Tuning an antibody Fv against a DUF2249 protein

The target is a DUF2249 domain-containing protein from Pseudomonadota: MTERIIDARWLAPPEPMELTLAALEVLEPGGRLRLLIHREPHMLFSILEEWGYAYLTHANDDGSYDILIWHQGHPAPGSDQTLP

The starting antibody Fv pairs a heavy-chain and a light-chain variable domain: VH: QVQLVQSGAEVKKPGSSVKVSCKASGGTSSILIIHWVRQAPGQGLEYLGYITMNWNVKNYNEKFKGRVTITADKSTSTAYMELSSLRSEDTAVYYCARTVTDDSLKTSIYWGQGTMVTVSS VL: DVVMTQSPLSLPVTLGQPASISCRSSQSLLNSIGINFLYWFQQRPGQSPRRLIYKASNRDSGVPDRFSGSGSGTDFTLKISRVEAEDVGVYYCMQANMIINTFGQGTKLEIK

The site spans a target loop from Arg9 to Pro14, the helix after it, which carries Glu15, Glu18 and Glu25, and nearby residues such as His38, Arg39 and Trp51. The light chain gathers around target Trp10 and His38, while the heavy chain covers Pro14 and the helix. Residues are numbered sequentially along each chain, not by an antibody scheme.

All structures and effects described here are predictions from a structural model, plausible but untested by experiment. Each design is made from, and compared with, the current lead, which at first is the starting Fv.

1. According to the prediction, light-chain I33F makes the binder worse at holding the target. Ile33, in CDR-L1, rests against target Arg9 and Trp10. With phenylalanine there, the model cannot place the antibody reliably, so there are no new contacts to explain the loss. The starting Fv remains the current lead.

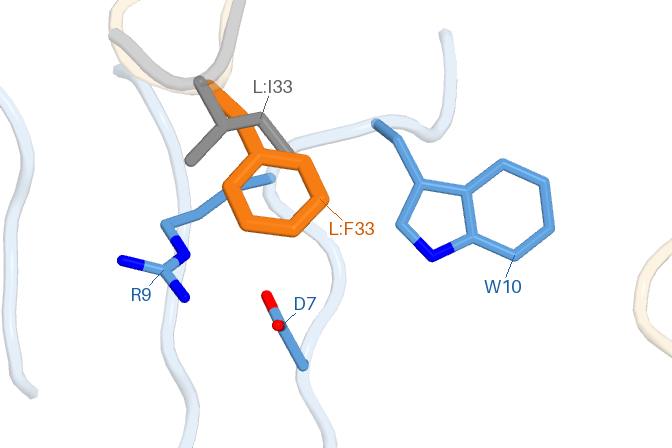
Light-chain I33F beside target Asp7, Arg9 and Trp10, with the old side chain in gray, the new one in orange and target residues in blue. Only one of the repeated predictions is pictured each time, with dashes for its possible hydrogen bonds; the discussion ignores those that don't recur across predictions.

2. Carrying heavy-chain Y50R, the binder is predicted to bind far worse than the current lead. Tyr50, in CDR-H2, lies against target Pro14, and the arginine variant yields no dependable complex. Aromatic rings make good partners for proline, so a flexible, charged side chain probably removes a useful nonpolar surface. Tyr50 stays.

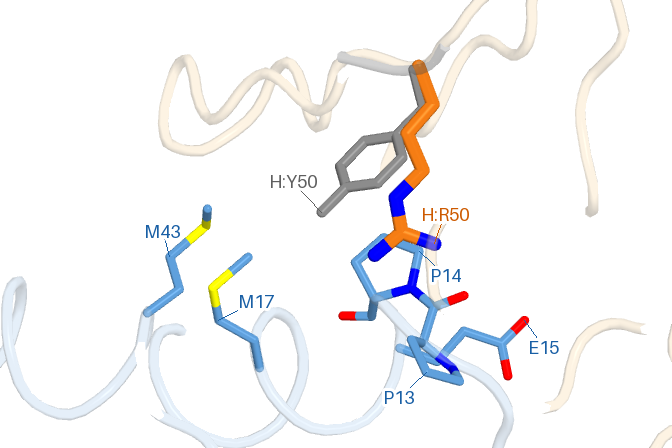
Heavy-chain Y50R, overlaid on the earlier design's pose, with target Pro13, Pro14, Glu15, Met17 and Met43.

3. Against the current lead, heavy-chain I31Y/L105I likely ties on binding. In CDR-H1, Tyr31 meets target Glu18 and Leu19 just as isoleucine does. In CDR-H3, Ile105 only grazes target Trp10, where leucine makes fuller contact. The larger ring and the looser contact together bring no net benefit, and neither change is kept.

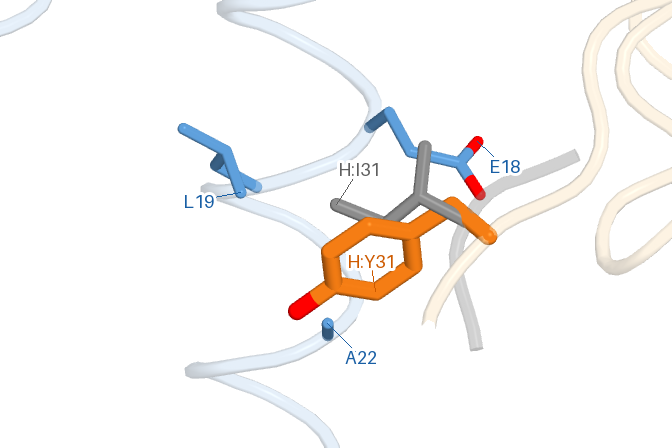
Heavy-chain I31Y with target Glu18, Leu19 and Ala22.

4. Heavy-chain T52I improves predicted binding relative to the current lead. Thr52, in CDR-H2, touches target Pro14 and Glu18 and hydrogen-bonds to the latter, whereas Ile52 sits against Pro14 and Met17. Nearby, heavy-chain Trp55 moves its hydrogen bond from target Glu18 to Glu25, and heavy-chain Val57 loses touch with Met17. Nonpolar contact with the proline and methionine seems to be worth more here than the threonine's hydrogen bond. This design becomes the current lead.

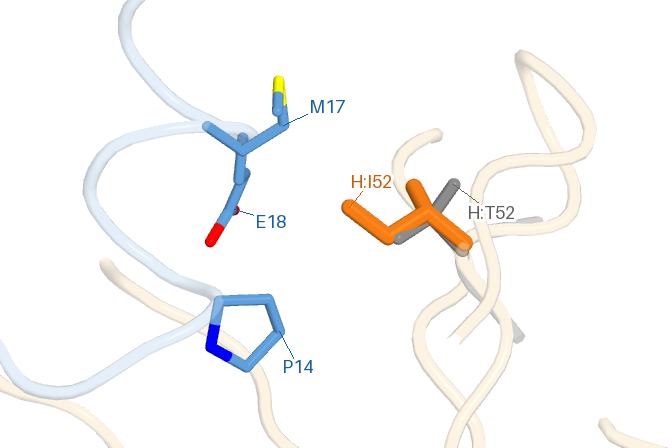
Heavy-chain T52I with target Pro14, Met17 and Glu18.

5. Given light-chain N97P, the variant is expected to fall short of the current lead in binding. Asn97, in CDR-L3, hydrogen-bonds to target His38 and, through its backbone, to Arg39. Proline makes only a backbone bond to His38, and light-chain Ile99 and heavy-chain Thr107 lose their packing against target Pro13 and Glu15, respectively. Proline's rigid ring, with no polar side-chain group, may suit this loop poorly. The change is dropped.

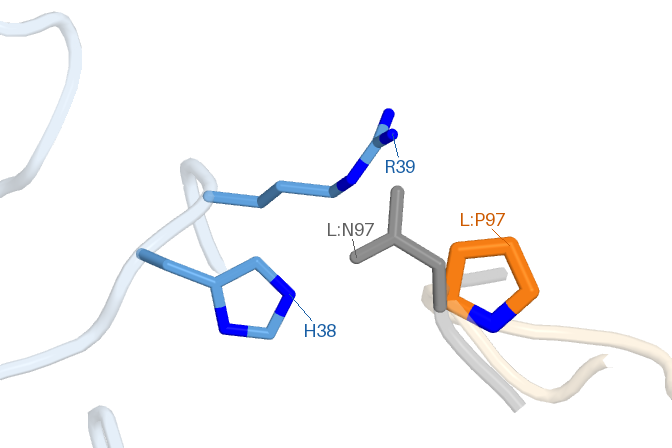
Light-chain N97P with target His38 and Arg39.

6. Heavy-chain I31L/light-chain N31L is predicted to make the binder much worse at holding the target. In the current lead, heavy-chain Ile31 touches target Glu18, while light-chain Asn31 hydrogen-bonds to the backbone of target Arg9 and leans on His38. The variant has no trustworthy binding arrangement. Leucine cannot replace the asparagine's hydrogen bond, which is a plausible cause, but the two changes cannot be separated. Both are discarded.

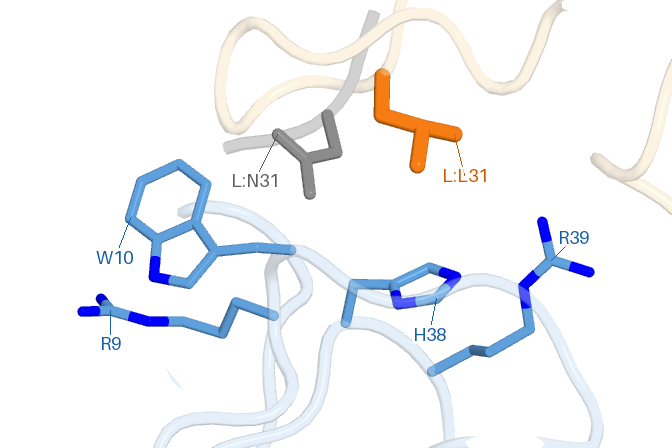
Light-chain N31L with target Arg9, Trp10, His38 and Arg39.

7. With heavy-chain I52P/light-chain I33F, the modelled binder binds far worse than the current lead. The changes replace one isoleucine lying on target Pro14 and Met17 and another lying on Arg9 and Trp10, and no reliable complex emerges. Proline may distort CDR-H2, but I33F is already unfavorable alone in design 1, so the blame cannot be assigned to proline alone. Neither is kept.

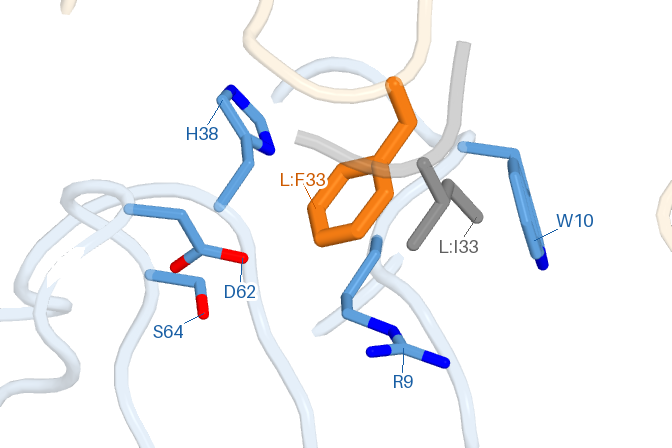
Light-chain I33F with target Arg9, Trp10, His38, Asp62 and Ser64.

8. Against the current lead, heavy-chain I52N likely loses on binding by a wide margin. Asparagine is close to isoleucine in size, but it offers a polar amide to the nonpolar side chains of target Pro14 and Met17. It also lacks the branching next to the backbone that threonine and isoleucine share. Either difference could matter, though the variant's placement is too uncertain to tell. Ile52 stays.

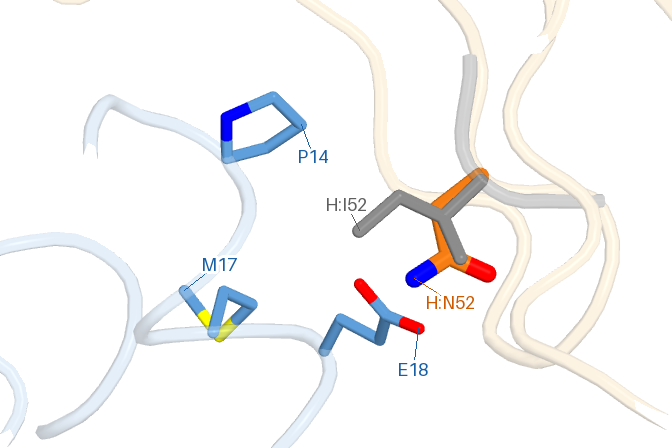
Heavy-chain I52N, overlaid on the earlier design's pose, with target Pro14, Met17 and Glu18.

9. Light-chain M98E does essentially nothing to predicted binding. In the current lead, this CDR-L3 methionine only brushes target Pro13 and Arg39, and glutamate does the same. A nearby arginine might suggest a salt bridge, but none appears in the model. The change is not carried forward.

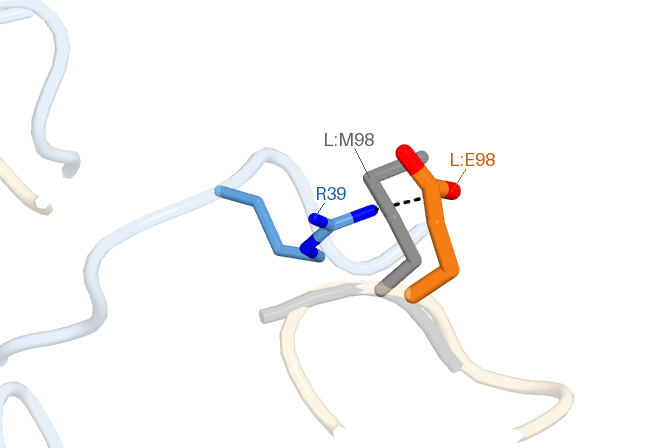
Light-chain M98E with target Arg39.

10. Given heavy-chain I52T/W55V, the variant is expected to bind less well than the current lead. Thr52 contacts target Pro14 and Glu18, giving up Met17. Val55, also in CDR-H2, still reaches target Leu21 and Trp51, but loses the tryptophan's contact with Ala22 and its hydrogen bond to Glu25. Design 4 already favors isoleucine over threonine, so the valine's own cost is unclear. The current lead stands.

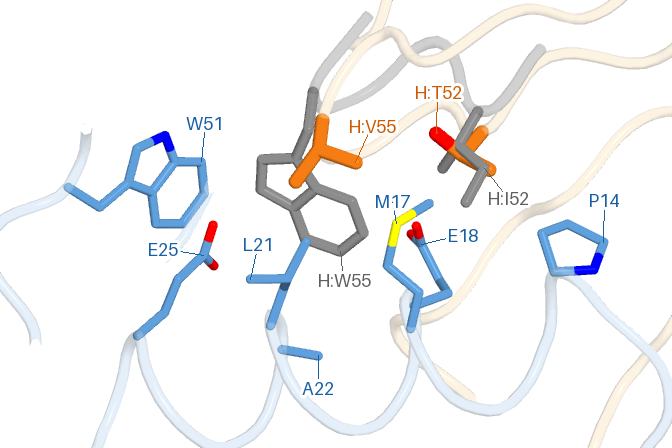
Heavy-chain I52T/W55V with target Pro14, Met17, Glu18, Leu21, Ala22, Glu25 and Trp51.

11. According to the prediction, light-chain N97S leaves the binder no better or worse at holding the target. Serine keeps the backbone hydrogen bond to target Arg39 and trades the asparagine's bond to His38 for one to Arg39. Read alongside the proline result, this suggests that a small polar residue able to preserve the backbone bond is enough. Asn97 is retained.

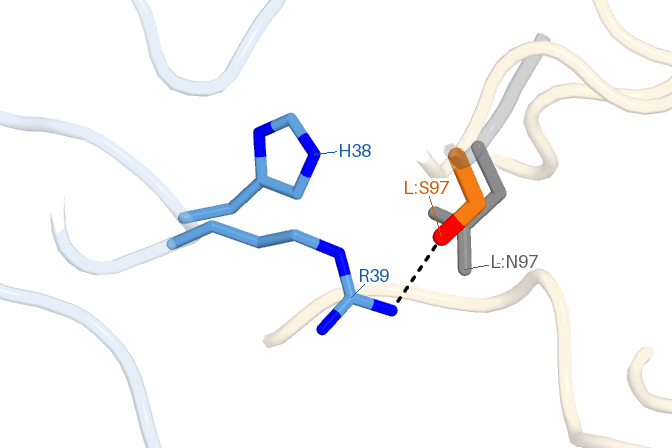
Light-chain N97S with target His38 and Arg39.

12. Carrying heavy-chain I52K, the binder is computed to bind far worse than the current lead, and the model finds no convincing way to dock it. Lysine might seem a good match for a helix rich in glutamate, but Ile52 faces target Pro14 and Met17. A long, charged side chain probably fits that nonpolar patch badly. The change is rejected.

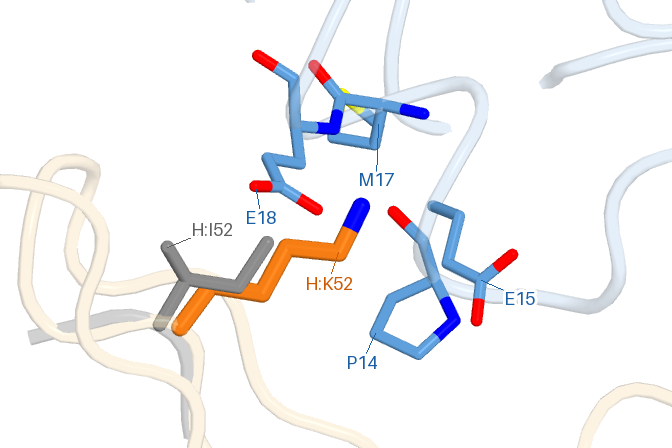
Heavy-chain I52K, overlaid on the earlier design's pose, with target Pro14, Glu15, Met17 and Glu18.

13. Against the current lead, heavy-chain I31S likely wins on binding by a large margin. Isoleucine merely rests against target Glu18, while serine both touches it and forms a hydrogen bond. Contacts around target Glu15 shift too: heavy-chain Thr99 and Thr101 gain hydrogen bonds to it, Thr107 loses its own, and heavy-chain Ile33 comes into contact. A small hydroxyl side chain plausibly suits the carboxylate and lets the heavy chain settle better on the helix. This design, which also carries T52I, becomes the current lead.

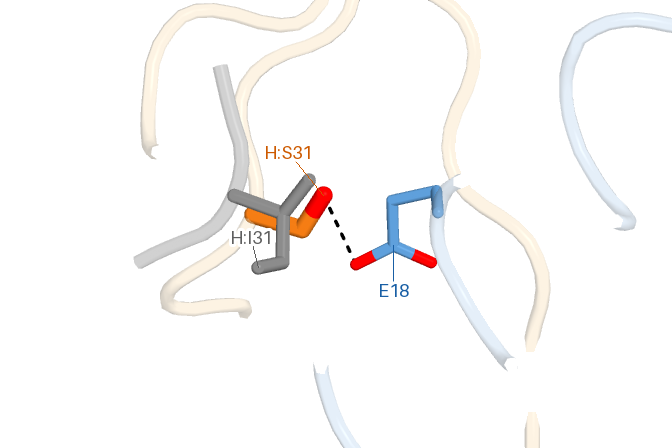
Heavy-chain I31S with target Glu18.

14. The predicted effect of heavy-chain T101V/light-chain I99E is to improve binding over the current lead. In CDR-H3, Val101 lies against target Glu15 where threonine makes a hydrogen bond. In CDR-L3, Glu99 contacts target Pro13 as isoleucine does. Elsewhere in the heavy chain, Thr107 takes over from Thr99 in bonding to Glu15, the Leu32 backbone bonds to target Glu18, and Asn59 reaches target Met43. The gain may come from these wider adjustments, and neither change can be credited alone. Both enter the current lead.

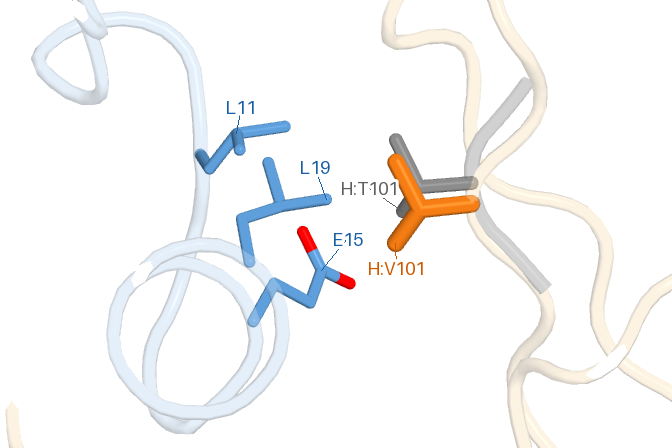
Heavy-chain T101V with target Leu11, Glu15 and Leu19.

15. Given heavy-chain I52K/light-chain E99Y, the variant is expected to fall far short of the current lead in binding. Ile52 now touches target Pro14, Met17 and Glu18, and Glu99 touches Pro13, but their replacements cannot be positioned with confidence. The lysine alone causes a large predicted loss in design 12 and could account for this one, leaving the tyrosine's effect unknown. Neither is kept.

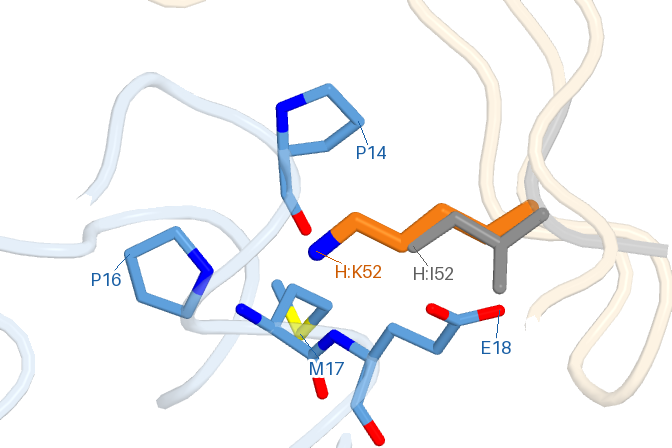
Heavy-chain I52K, overlaid on the earlier design's pose, with target Pro14, Pro16, Met17 and Glu18.

16. Carrying heavy-chain L32F, the binder is predicted to bind much like the current lead. This CDR-H1 residue hydrogen-bonds to target Glu18 through its backbone, and phenylalanine preserves that bond. The side chain probably matters little because the main chain makes the contact. Leu32 stays.

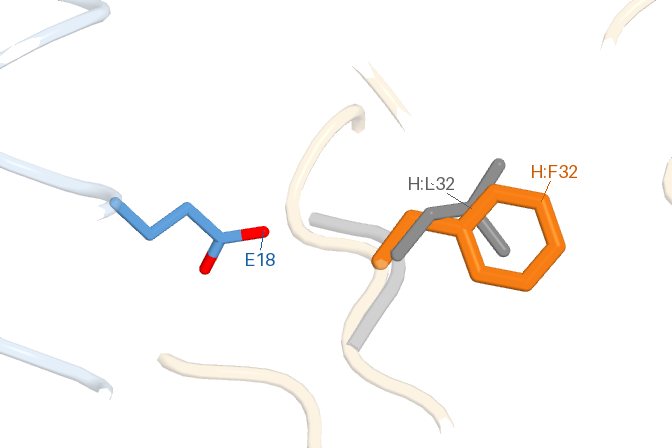
Heavy-chain L32F with target Glu18.

17. Against the current lead, heavy-chain W55F/light-chain I33F likely ties on binding. Phe55 keeps contact with target Leu21, Ala22 and Trp51 while giving up Glu18 and the hydrogen bond to Glu25, which suggests that this bond is dispensable. Phe33 rests on target Arg9 and Trp10 as isoleucine does. The contacts do not explain why I33F is tolerated here but not in design 1, though the surrounding sequence differs. The current lead is unchanged.

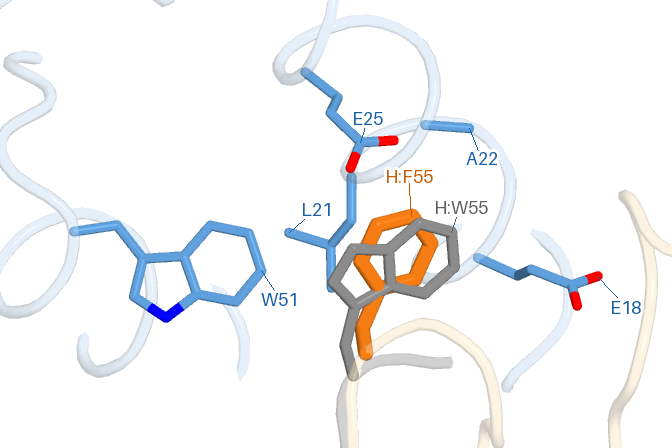
Heavy-chain W55F with target Glu18, Leu21, Ala22, Glu25 and Trp51.

The best design overall is design 14, which is predicted to bind far better than the starting Fv and has a confidently modelled interface. It carries heavy-chain I31S/T52I/T101V and light-chain I99E.

Its sequence is: VH: QVQLVQSGAEVKKPGSSVKVSCKASGGTSSSLIIHWVRQAPGQGLEYLGYIIMNWNVKNYNEKFKGRVTITADKSTSTAYMELSSLRSEDTAVYYCARTVVDDSLKTSIYWGQGTMVTVSS VL: DVVMTQSPLSLPVTLGQPASISCRSSQSLLNSIGINFLYWFQQRPGQSPRRLIYKASNRDSGVPDRFSGSGSGTDFTLKISRVEAEDVGVYYCMQANMEINTFGQGTKLEIK

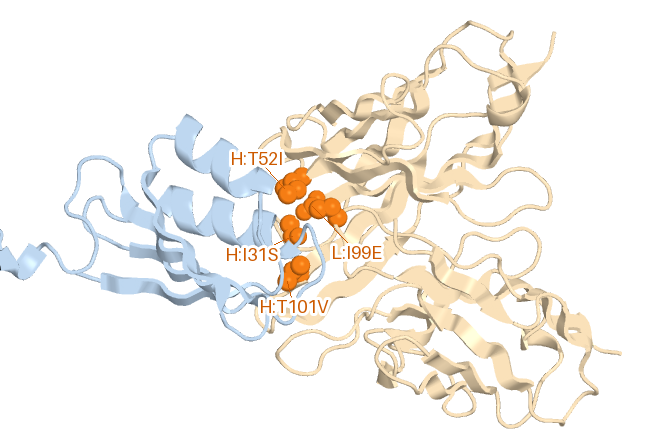
The whole final complex, with the target in pale blue, the binder in pale orange and the side chains that differ from the start as orange spheres.

For this target, the predictions favor a heavy chain that covers the nonpolar patches and offers uncharged hydrogen-bond partners to the glutamates. Target Pro14 and Met17 are best served by heavy-chain Tyr50 against the proline and a branched, nonpolar Ile52 against both. Target Leu21, Ala22 and Trp51 suit an aromatic residue at heavy-chain position 55. Target Glu18 favors a small hydroxyl side chain at heavy-chain position 31, supported by the backbone of residue 32, while Glu15 is met by heavy-chain Thr107 and Val101. The valine's benefit is seen only together with light-chain Glu99.

On the light chain, the favored design keeps Asn31 bonded to the backbone of target Arg9, surrounds target Trp10 with the nonpolar Ile33, Ile35 and Phe37, and has a small polar residue at position 97. The predictions argue against arginine at heavy-chain position 50, lysine or asparagine at heavy-chain position 52, and proline at light-chain position 97. Proline at heavy-chain position 52 and leucine at light-chain position 31 are also suspect, although each appears only alongside another change. Above all, they favor keeping positive charge off the patch around target Pro14, however acidic the neighboring helix looks.